Substitutions in a minibinder against a DUF4142 protein

The target is a DUF4142 domain-containing protein from Streptosporangiales.

Target sequence: MGRQAQVPLKGGTHENSTEPLSTRGNRGRAGVDRVRHGTRRGNLAEIAAGKAALRRSHDKDVREIAWGLIRDHRKLDARLREVAQRLRVDLPDAPAAEQRDDLDAVLARRSGHRFDRAWLRLQADAHEQTLTLIRRELRHGHSGWVRDLARDGAPVVRHHLDEVRAELNRHAH

Starting binder, the first template: MSYEEEARKKGLPLFKTAKEVKEYLEKLEKQFKDLGMKKAAKKAKEAIKAIDLKDLEKANKYAFEVELQAKKELD

Folding the sequences together gives this model.
Amino acid sequence: MGRQAQVPLKGGTHENSTEPLSTRGNRGRAGVDRVRHGTRRGNLAEIAAGKAALRRSHDKDVREIAWGLIRDHRKLDARLREVAQRLRVDLPDAPAAEQRDDLDAVLARRSGHRFDRAWLRLQADAHEQTLTLIRRELRHGHSGWVRDLARDGAPVVRHHLDEVRAELNRHAH
Amino acid sequence: MSYEEEARKKGLPLFKTAKEVKEYLEKLEKQFKDLGMKKAAKKAKEAIKAIDLKDLEKANKYAFEVELQAKKELD
């Protein structure tokens, strides 16, 4: 848990050393950066996972989900990059090490149905975790930009989770 | 060599019918347009037009060529 910075971040005229904002919607700069970095890493992880399925899966439904993941997470990531550029903050260039390790484990020594099931389970777990974070963000009153990103992402993440769960049920048998 | 064996060796999608291939490519064409992948979208459109519903093997080759083009544009 990092210490919250009290330095005003907004381009407001009198926010140097003063904390003028309501506590209801205000977060320190470190908290906003953590959400943006996590969302960036999540988008990159989902794009990488989609590409992996396109290399390894021969199942048309899994491949359709993979193309949709790439499409939608590139769109979400482009919006995040626009916000980061406006706020003049750097973004990581890769998924988290844990996310890369999870995908590598799915890729290891699996093919056919075994790959498809493991990939679908990874996607369900990842999207469930993301949805939990989105809900927490929407409930806790973060800055307008962070909340807008979470609001826009929620239906995308929900739709992919529903698709993945439906397909996972087909692969259960 | 069976179609399934060839598909696995060449990275071709596994489809049971040429109709399934056509429907898949129709969905992909829409996604490629959304992604700004103009060459892949054009190739999907041409493949959709060329598919003979009685020739699964050729339909699958069209799908492979479309996906290969899409991979180039995605990278």

All structures and changes in binding described here are computed estimates, and none has been measured in an experiment.

Q: Binder Ala7, in helix 1, only grazes target His58. Can I order Ala7Ser without worrying about losing binding?

A: Yes, binding is predicted to hold steady. Serine grazes His58 too, suggesting a peripheral position, although binder Tyr24 loses its hydrogen bond to target Arg63. The template keeps alanine.

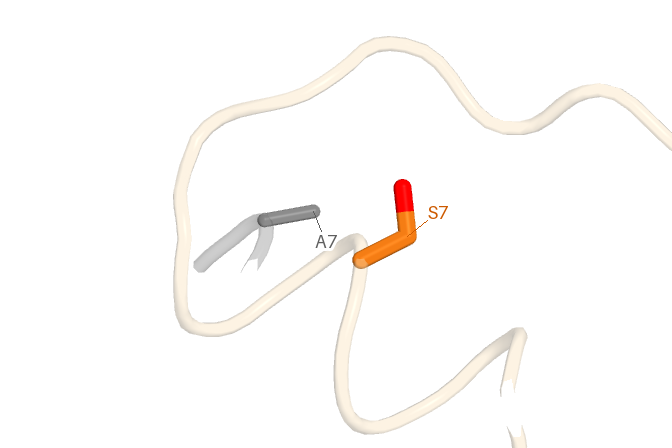
Ala7Ser, with the old side chain gray and the new one orange; target residues, blue in close-ups, are too distant to appear here. Only one of the repeated predictions is pictured each time, with dashes for its possible hydrogen bonds; the description keeps to bonds found in a majority of the models.

Q: The backbone of binder loop residue Leu14 hydrogen-bonds to that of target His58. Would Leu14Val make the binder better?

A: Probably not; predicted binding looks unchanged. Valine keeps the bond, presumably because it needs no particular side chain. The template stays.

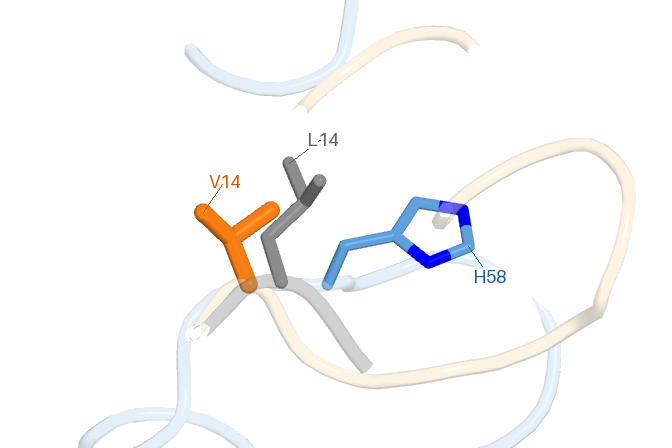
Leu14Val beside target His58.

Q: Binder Leu14 bonds to target His58, Lys27 forms a salt bridge with target Glu64, and Met37 and Ala70 lie against target Trp67. What happens in the Leu14Gln, Lys27His, Met37Val, Ala70Ile mutant?

A: Predicted binding goes down, and the mutant is set aside. It cannot be placed reliably on the target. A lost charge pair or crowding at Trp67 could be responsible.

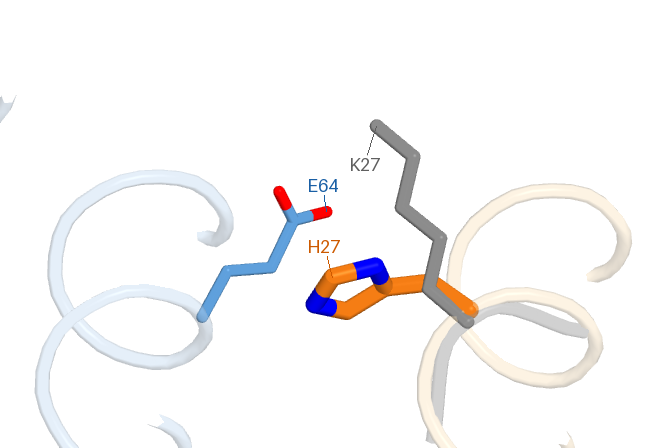
Lys27His laid onto the template's pose, with target Glu64.

Q: Binder Gln31, in helix 2, rests against target Trp67. Can I order Gln31His without risking binding?

A: Yes, binding is expected to improve. Histidine keeps that contact and adds hydrogen bonds to target Glu64 and Arg71. Its ring can both donate and accept hydrogen bonds, which probably suits a spot between opposite charges. Binder Asp34 gains a salt bridge to Arg71, while binder Lys27 trades its bridge with Glu64 for simple contact and Tyr24 leaves Glu64. This mutant becomes the template.

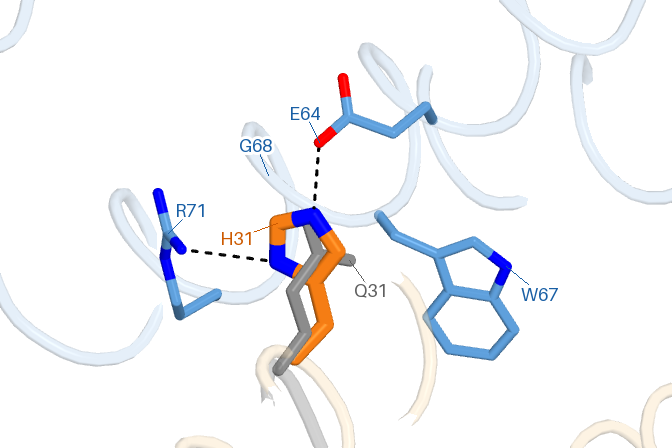
Gln31His among target Glu64, Trp67, Gly68 and Arg71.

Q: Binder Asp34, a turn further along, lies against target Arg71 and pairs with its charge. Would Asp34Glu make the binder better?

A: Probably, yes; computed binding improves. Glutamate keeps both interactions and adds a salt bridge to target Lys75. Its longer reach seems to outweigh the cost of approaching the target's negative Asp72. Glu34 joins the template.

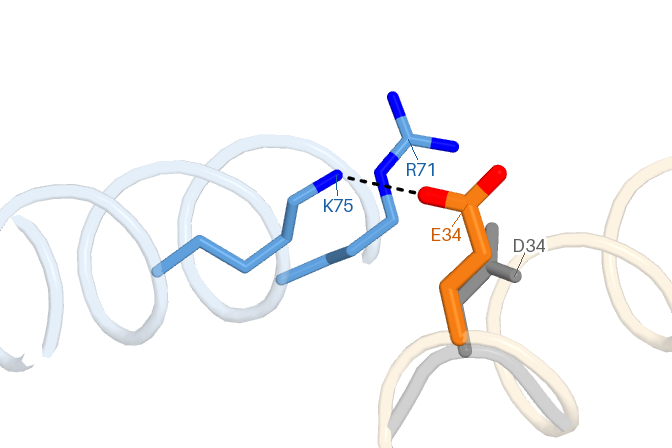
Asp34Glu with target Arg71 and Lys75.

Q: Binder Tyr24 touches target Lys60, Leu28 touches target Trp67, and Leu35 spans target Trp67, Ile70 and Arg71. Binder Glu67 pairs with target Arg63. What happens with Tyr24Gln, Leu28Ile, Leu35Trp and Glu67Trp together?

A: Predicted binding falls sharply, and no dependable bound structure emerges. The bulky tryptophans may crowd the interface, and one removes the charge that complemented Arg63. The template stands.

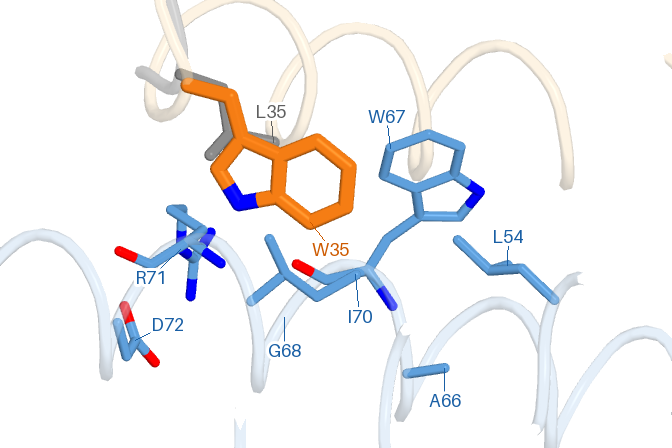
Leu35Trp laid onto the template's pose, with target residues including Trp67, Ile70 and Arg71.

Q: Binder Tyr24, Lys27 and Phe32, all in helix 2, touch target Lys60, Glu64 and Trp67, respectively. Can I order a Tyr24Ser, Lys27Arg, Phe32Leu mutant without losing binding?

A: No, a large drop is predicted, so the template stays. The mutant's placement is uncertain, but removing two aromatic rings plausibly leaves the helix poorly supported.

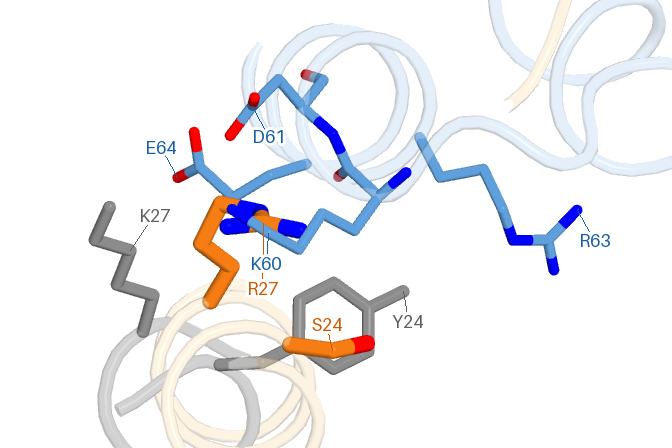
Tyr24Ser and Lys27Arg laid onto the template's pose, with target Lys60, Asp61, Arg63 and Glu64.

Q: Binder Gly11 brushes target Ser57, His58 and Arg63, while binder Phe15 and Lys27 touch target Lys60 and Glu64, respectively. Binder Leu74 meets target Lys51, Trp67 and Ile70 and makes a backbone hydrogen bond to target Arg74. Would Gly11Ala, Phe15Lys, Lys27Ala and Leu74Phe make the binder better?

A: Probably not; the prediction is far worse, with no trustworthy binding arrangement. Placing lysine beside target Lys60 may cause repulsion, though no substitution is isolated. None is kept.

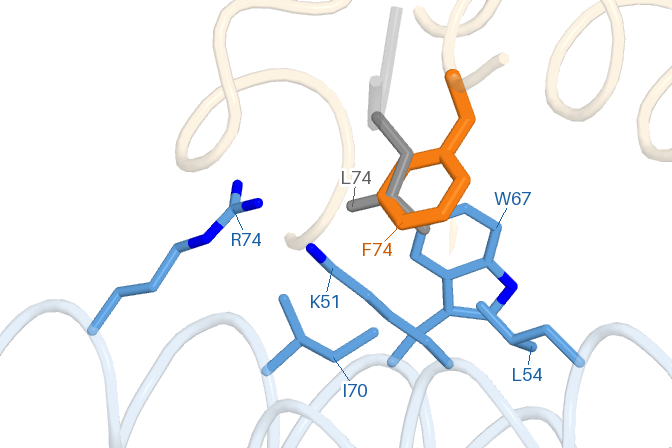
Leu74Phe with target Lys51, Leu54, Trp67, Ile70 and Arg74.

Q: Binder Leu12 skims target His58 and Arg63, Tyr24 touches target Lys60, and Glu34 pairs with target Arg71 and Lys75. What happens in the Leu12Gln, Tyr24Gln, Glu34Tyr mutant?

A: Computed binding goes down steeply, and the new contacts cannot be assigned. Tyrosine cannot replace the salt bridges of Glu34, which may contribute. The template is unchanged.

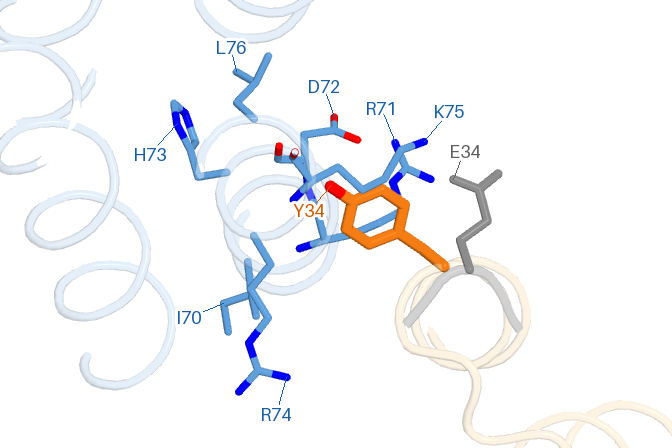
Glu34Tyr laid onto the template's pose, with target residues including Arg71, Asp72 and Lys75.

Q: Binder Lys27 leans on target Glu64. Can I order Lys27Arg alone without worrying about binding?

A: No, binding is predicted to drop. Arginine keeps the contact and forms a salt bridge with Glu64, but binder Glu34 loses its bridge to target Lys75. A local gain may thus carry a cost further along the helix. Lysine stays.

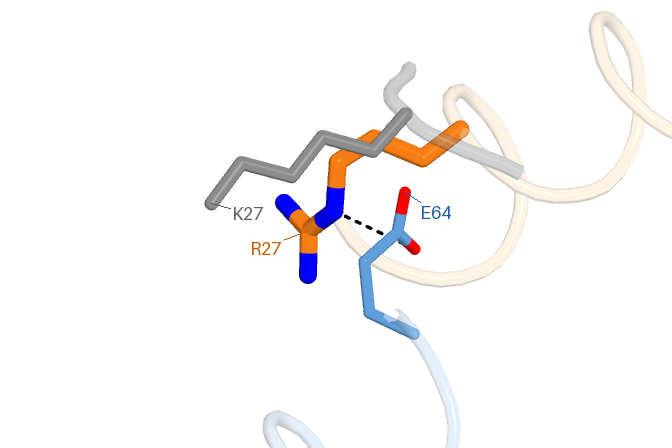
Lys27Arg beside target Glu64.

Q: Binder Lys10 grazes target Arg55, Leu12 skims target His58 and Arg63, and binder Leu14 and Lys39 have no consistent target contact in this template. Would Lys10Asn, Leu12Val, Leu14Lys and Lys39Glu make the binder better?

A: Probably, yes; predicted binding rises, making this mutant the template. Val12 and Lys14 form backbone hydrogen bonds to target His58, and Lys14 also rests against it. Asn10 brushes target Leu54, Arg55 and Arg63, while Glu39, in helix 3, has no steady partner. A better-seated loop is a plausible reason, but the credit belongs to the group.

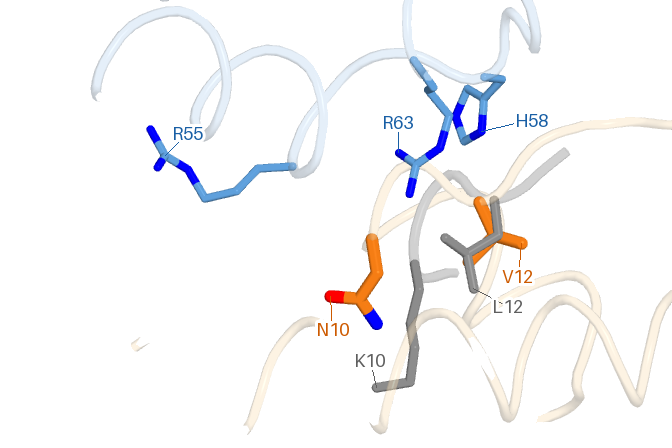
Leu12Val and Lys10Asn with target Arg55, His58 and Arg63.

Q: Asp75, at the binder's C-terminus, makes no lasting target contact. What happens to binding in the Asp75Gln mutant?

A: It is predicted to go down. Glutamine finds no partner either, and binder Val12 loses its bond to target His58. Local contacts do not explain this, though the negative charge may have helped attract target Lys51 and Arg74 from a distance. Aspartate stays.

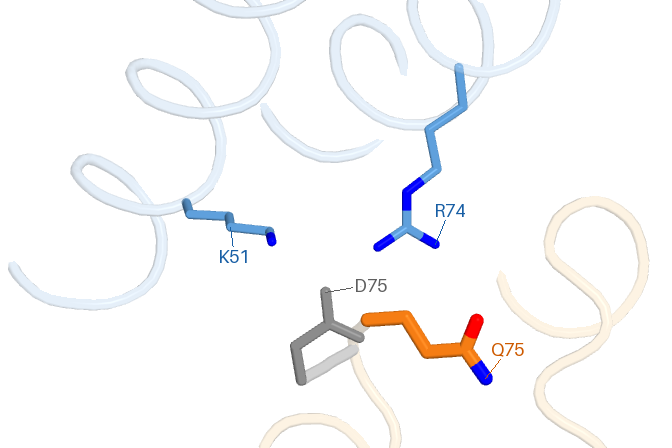
Asp75Gln with target Lys51 and Arg74.

Q: Binder Lys27 still lies against target Glu64. Can I order Lys27Val without sacrificing binding?

A: No, weaker binding is expected. Valine also touches Glu64, and binder Tyr24 and His31 gain packing against target Glu64 and Arg71, respectively. Valine's lack of charge or its poorer fit in helices may outweigh those gains. The template keeps lysine.

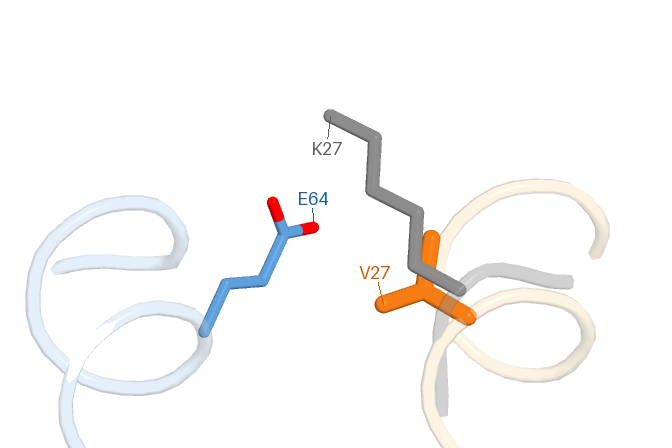
Lys27Val beside target Glu64.

Q: Binder Leu35 spans target Trp67, Ile70 and Arg71, while binder Ala50 and Asn60, in helices 3 and 4, lack steady target contacts. Would Leu35Met, Ala50Asn and Asn60Gly make the binder better?

A: Probably, yes; modelled binding improves, and all three enter the template. Met35 keeps Trp67 and Arg71 but leaves Ile70, and the other two remain off the interface. Binder Glu20 now touches target Lys60, Tyr24 touches target Arg63, and binder Glu67 hydrogen-bonds to target Trp67. Flexible methionine may let the surfaces settle together, though its effect is not isolated.

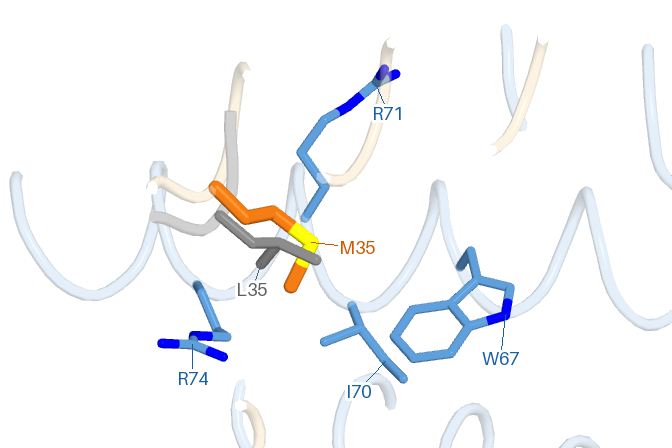
Leu35Met with target Trp67, Ile70, Arg71 and Arg74.

Q: Binder Gly11 and Val12 make backbone hydrogen bonds to target Arg63 and His58, respectively. Binder Leu74, in helix 4, sits against target Lys51, Trp67, Ile70 and Arg74. What happens in the Gly11Ser, Val12Gln, Leu74Tyr mutant?

A: Predicted binding goes down, so the template stays. Both loop bonds survive, but Tyr74 loses Trp67 while keeping its other neighbours, and binder Glu67 loses its hydrogen bond to that tryptophan. This points tentatively to the larger, more polar tyrosine.

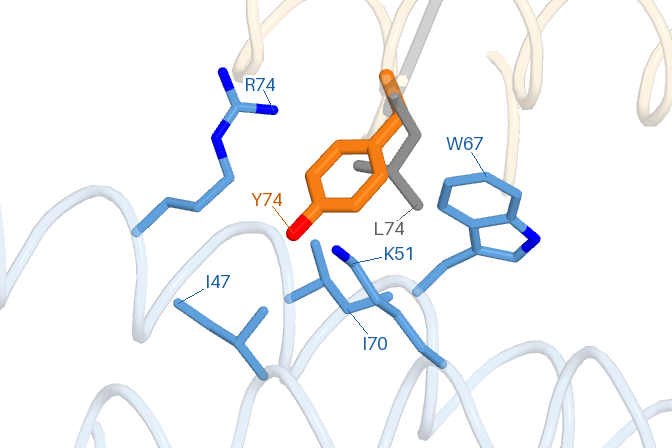
Leu74Tyr with target Ile47, Lys51, Trp67, Ile70 and Arg74.

Q: Binder Ala7 grazes target His58, and Tyr24 covers target Lys60, Arg63 and Glu64. Binder Glu67 bonds to target Arg63 and Trp67, and Leu74 meets target Lys51, Trp67, Ile70 and Arg74. Can I order Ala7Gly, Tyr24Phe, Glu67Lys and Leu74Ala together without losing binding?

A: No, computed binding drops heavily, leaving no reliable placement. Lysine may repel Arg63, and alanine probably leaves a gap where leucine sat. The mutant is discarded.

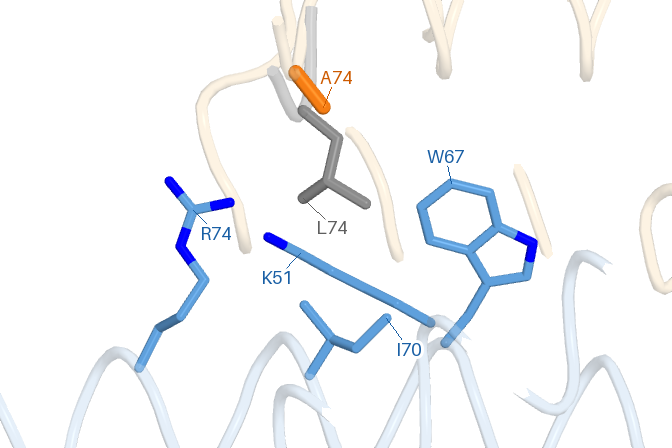
Leu74Ala laid onto the template's pose, with target Lys51, Trp67, Ile70 and Arg74.

The best design carries Lys10Asn, Leu12Val, Leu14Lys, Gln31His, Asp34Glu, Leu35Met, Lys39Glu, Ala50Asn and Asn60Gly. It is predicted to bind far better than the starting binder, through a confidently modelled interface.

Final sequence: MSYEEEARKNGVPKFKTAKEVKEYLEKLEKHFKEMGMKEAAKKAKEAIKNIDLKDLEKAGKYAFEVELQAKKELD

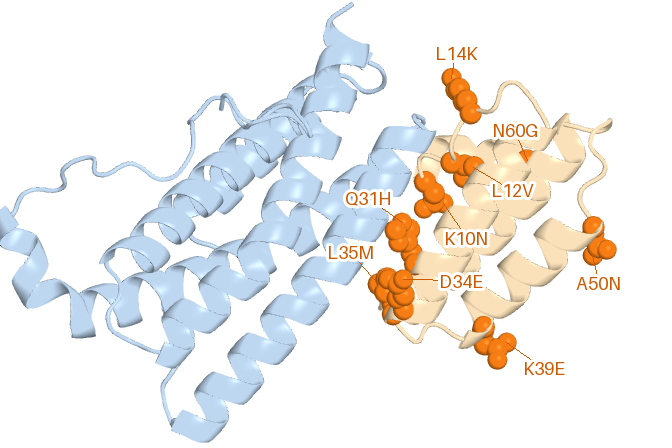
The final complex, with the target pale blue, the binder pale orange and side chains that differ from the start as orange spheres.

The predictions favor a binder that surrounds target Trp67 with nonpolar side chains, here Leu28, Phe32, Met35, Met37, Ala70 and Leu74, and complements the charges around it. The clearest evidence supports binder His31, which hydrogen-bonds to target Glu64 and Arg71, and the long acidic Glu34 facing Arg71, since each helps as a single substitution. The favored design also pairs binder Glu67 with target Arg63, lays aromatic Phe15 and Tyr24 against target Lys60, and uses the loop backbone at positions 11, 12 and 14 to hold target Arg63 and His58.

The predictions argue against arginine or valine in place of binder Lys27, and against neutral glutamine in place of Asp75. Replacing binder Tyr24, Glu67 or Leu74 also looks risky, although that evidence comes only from mutants with several substitutions.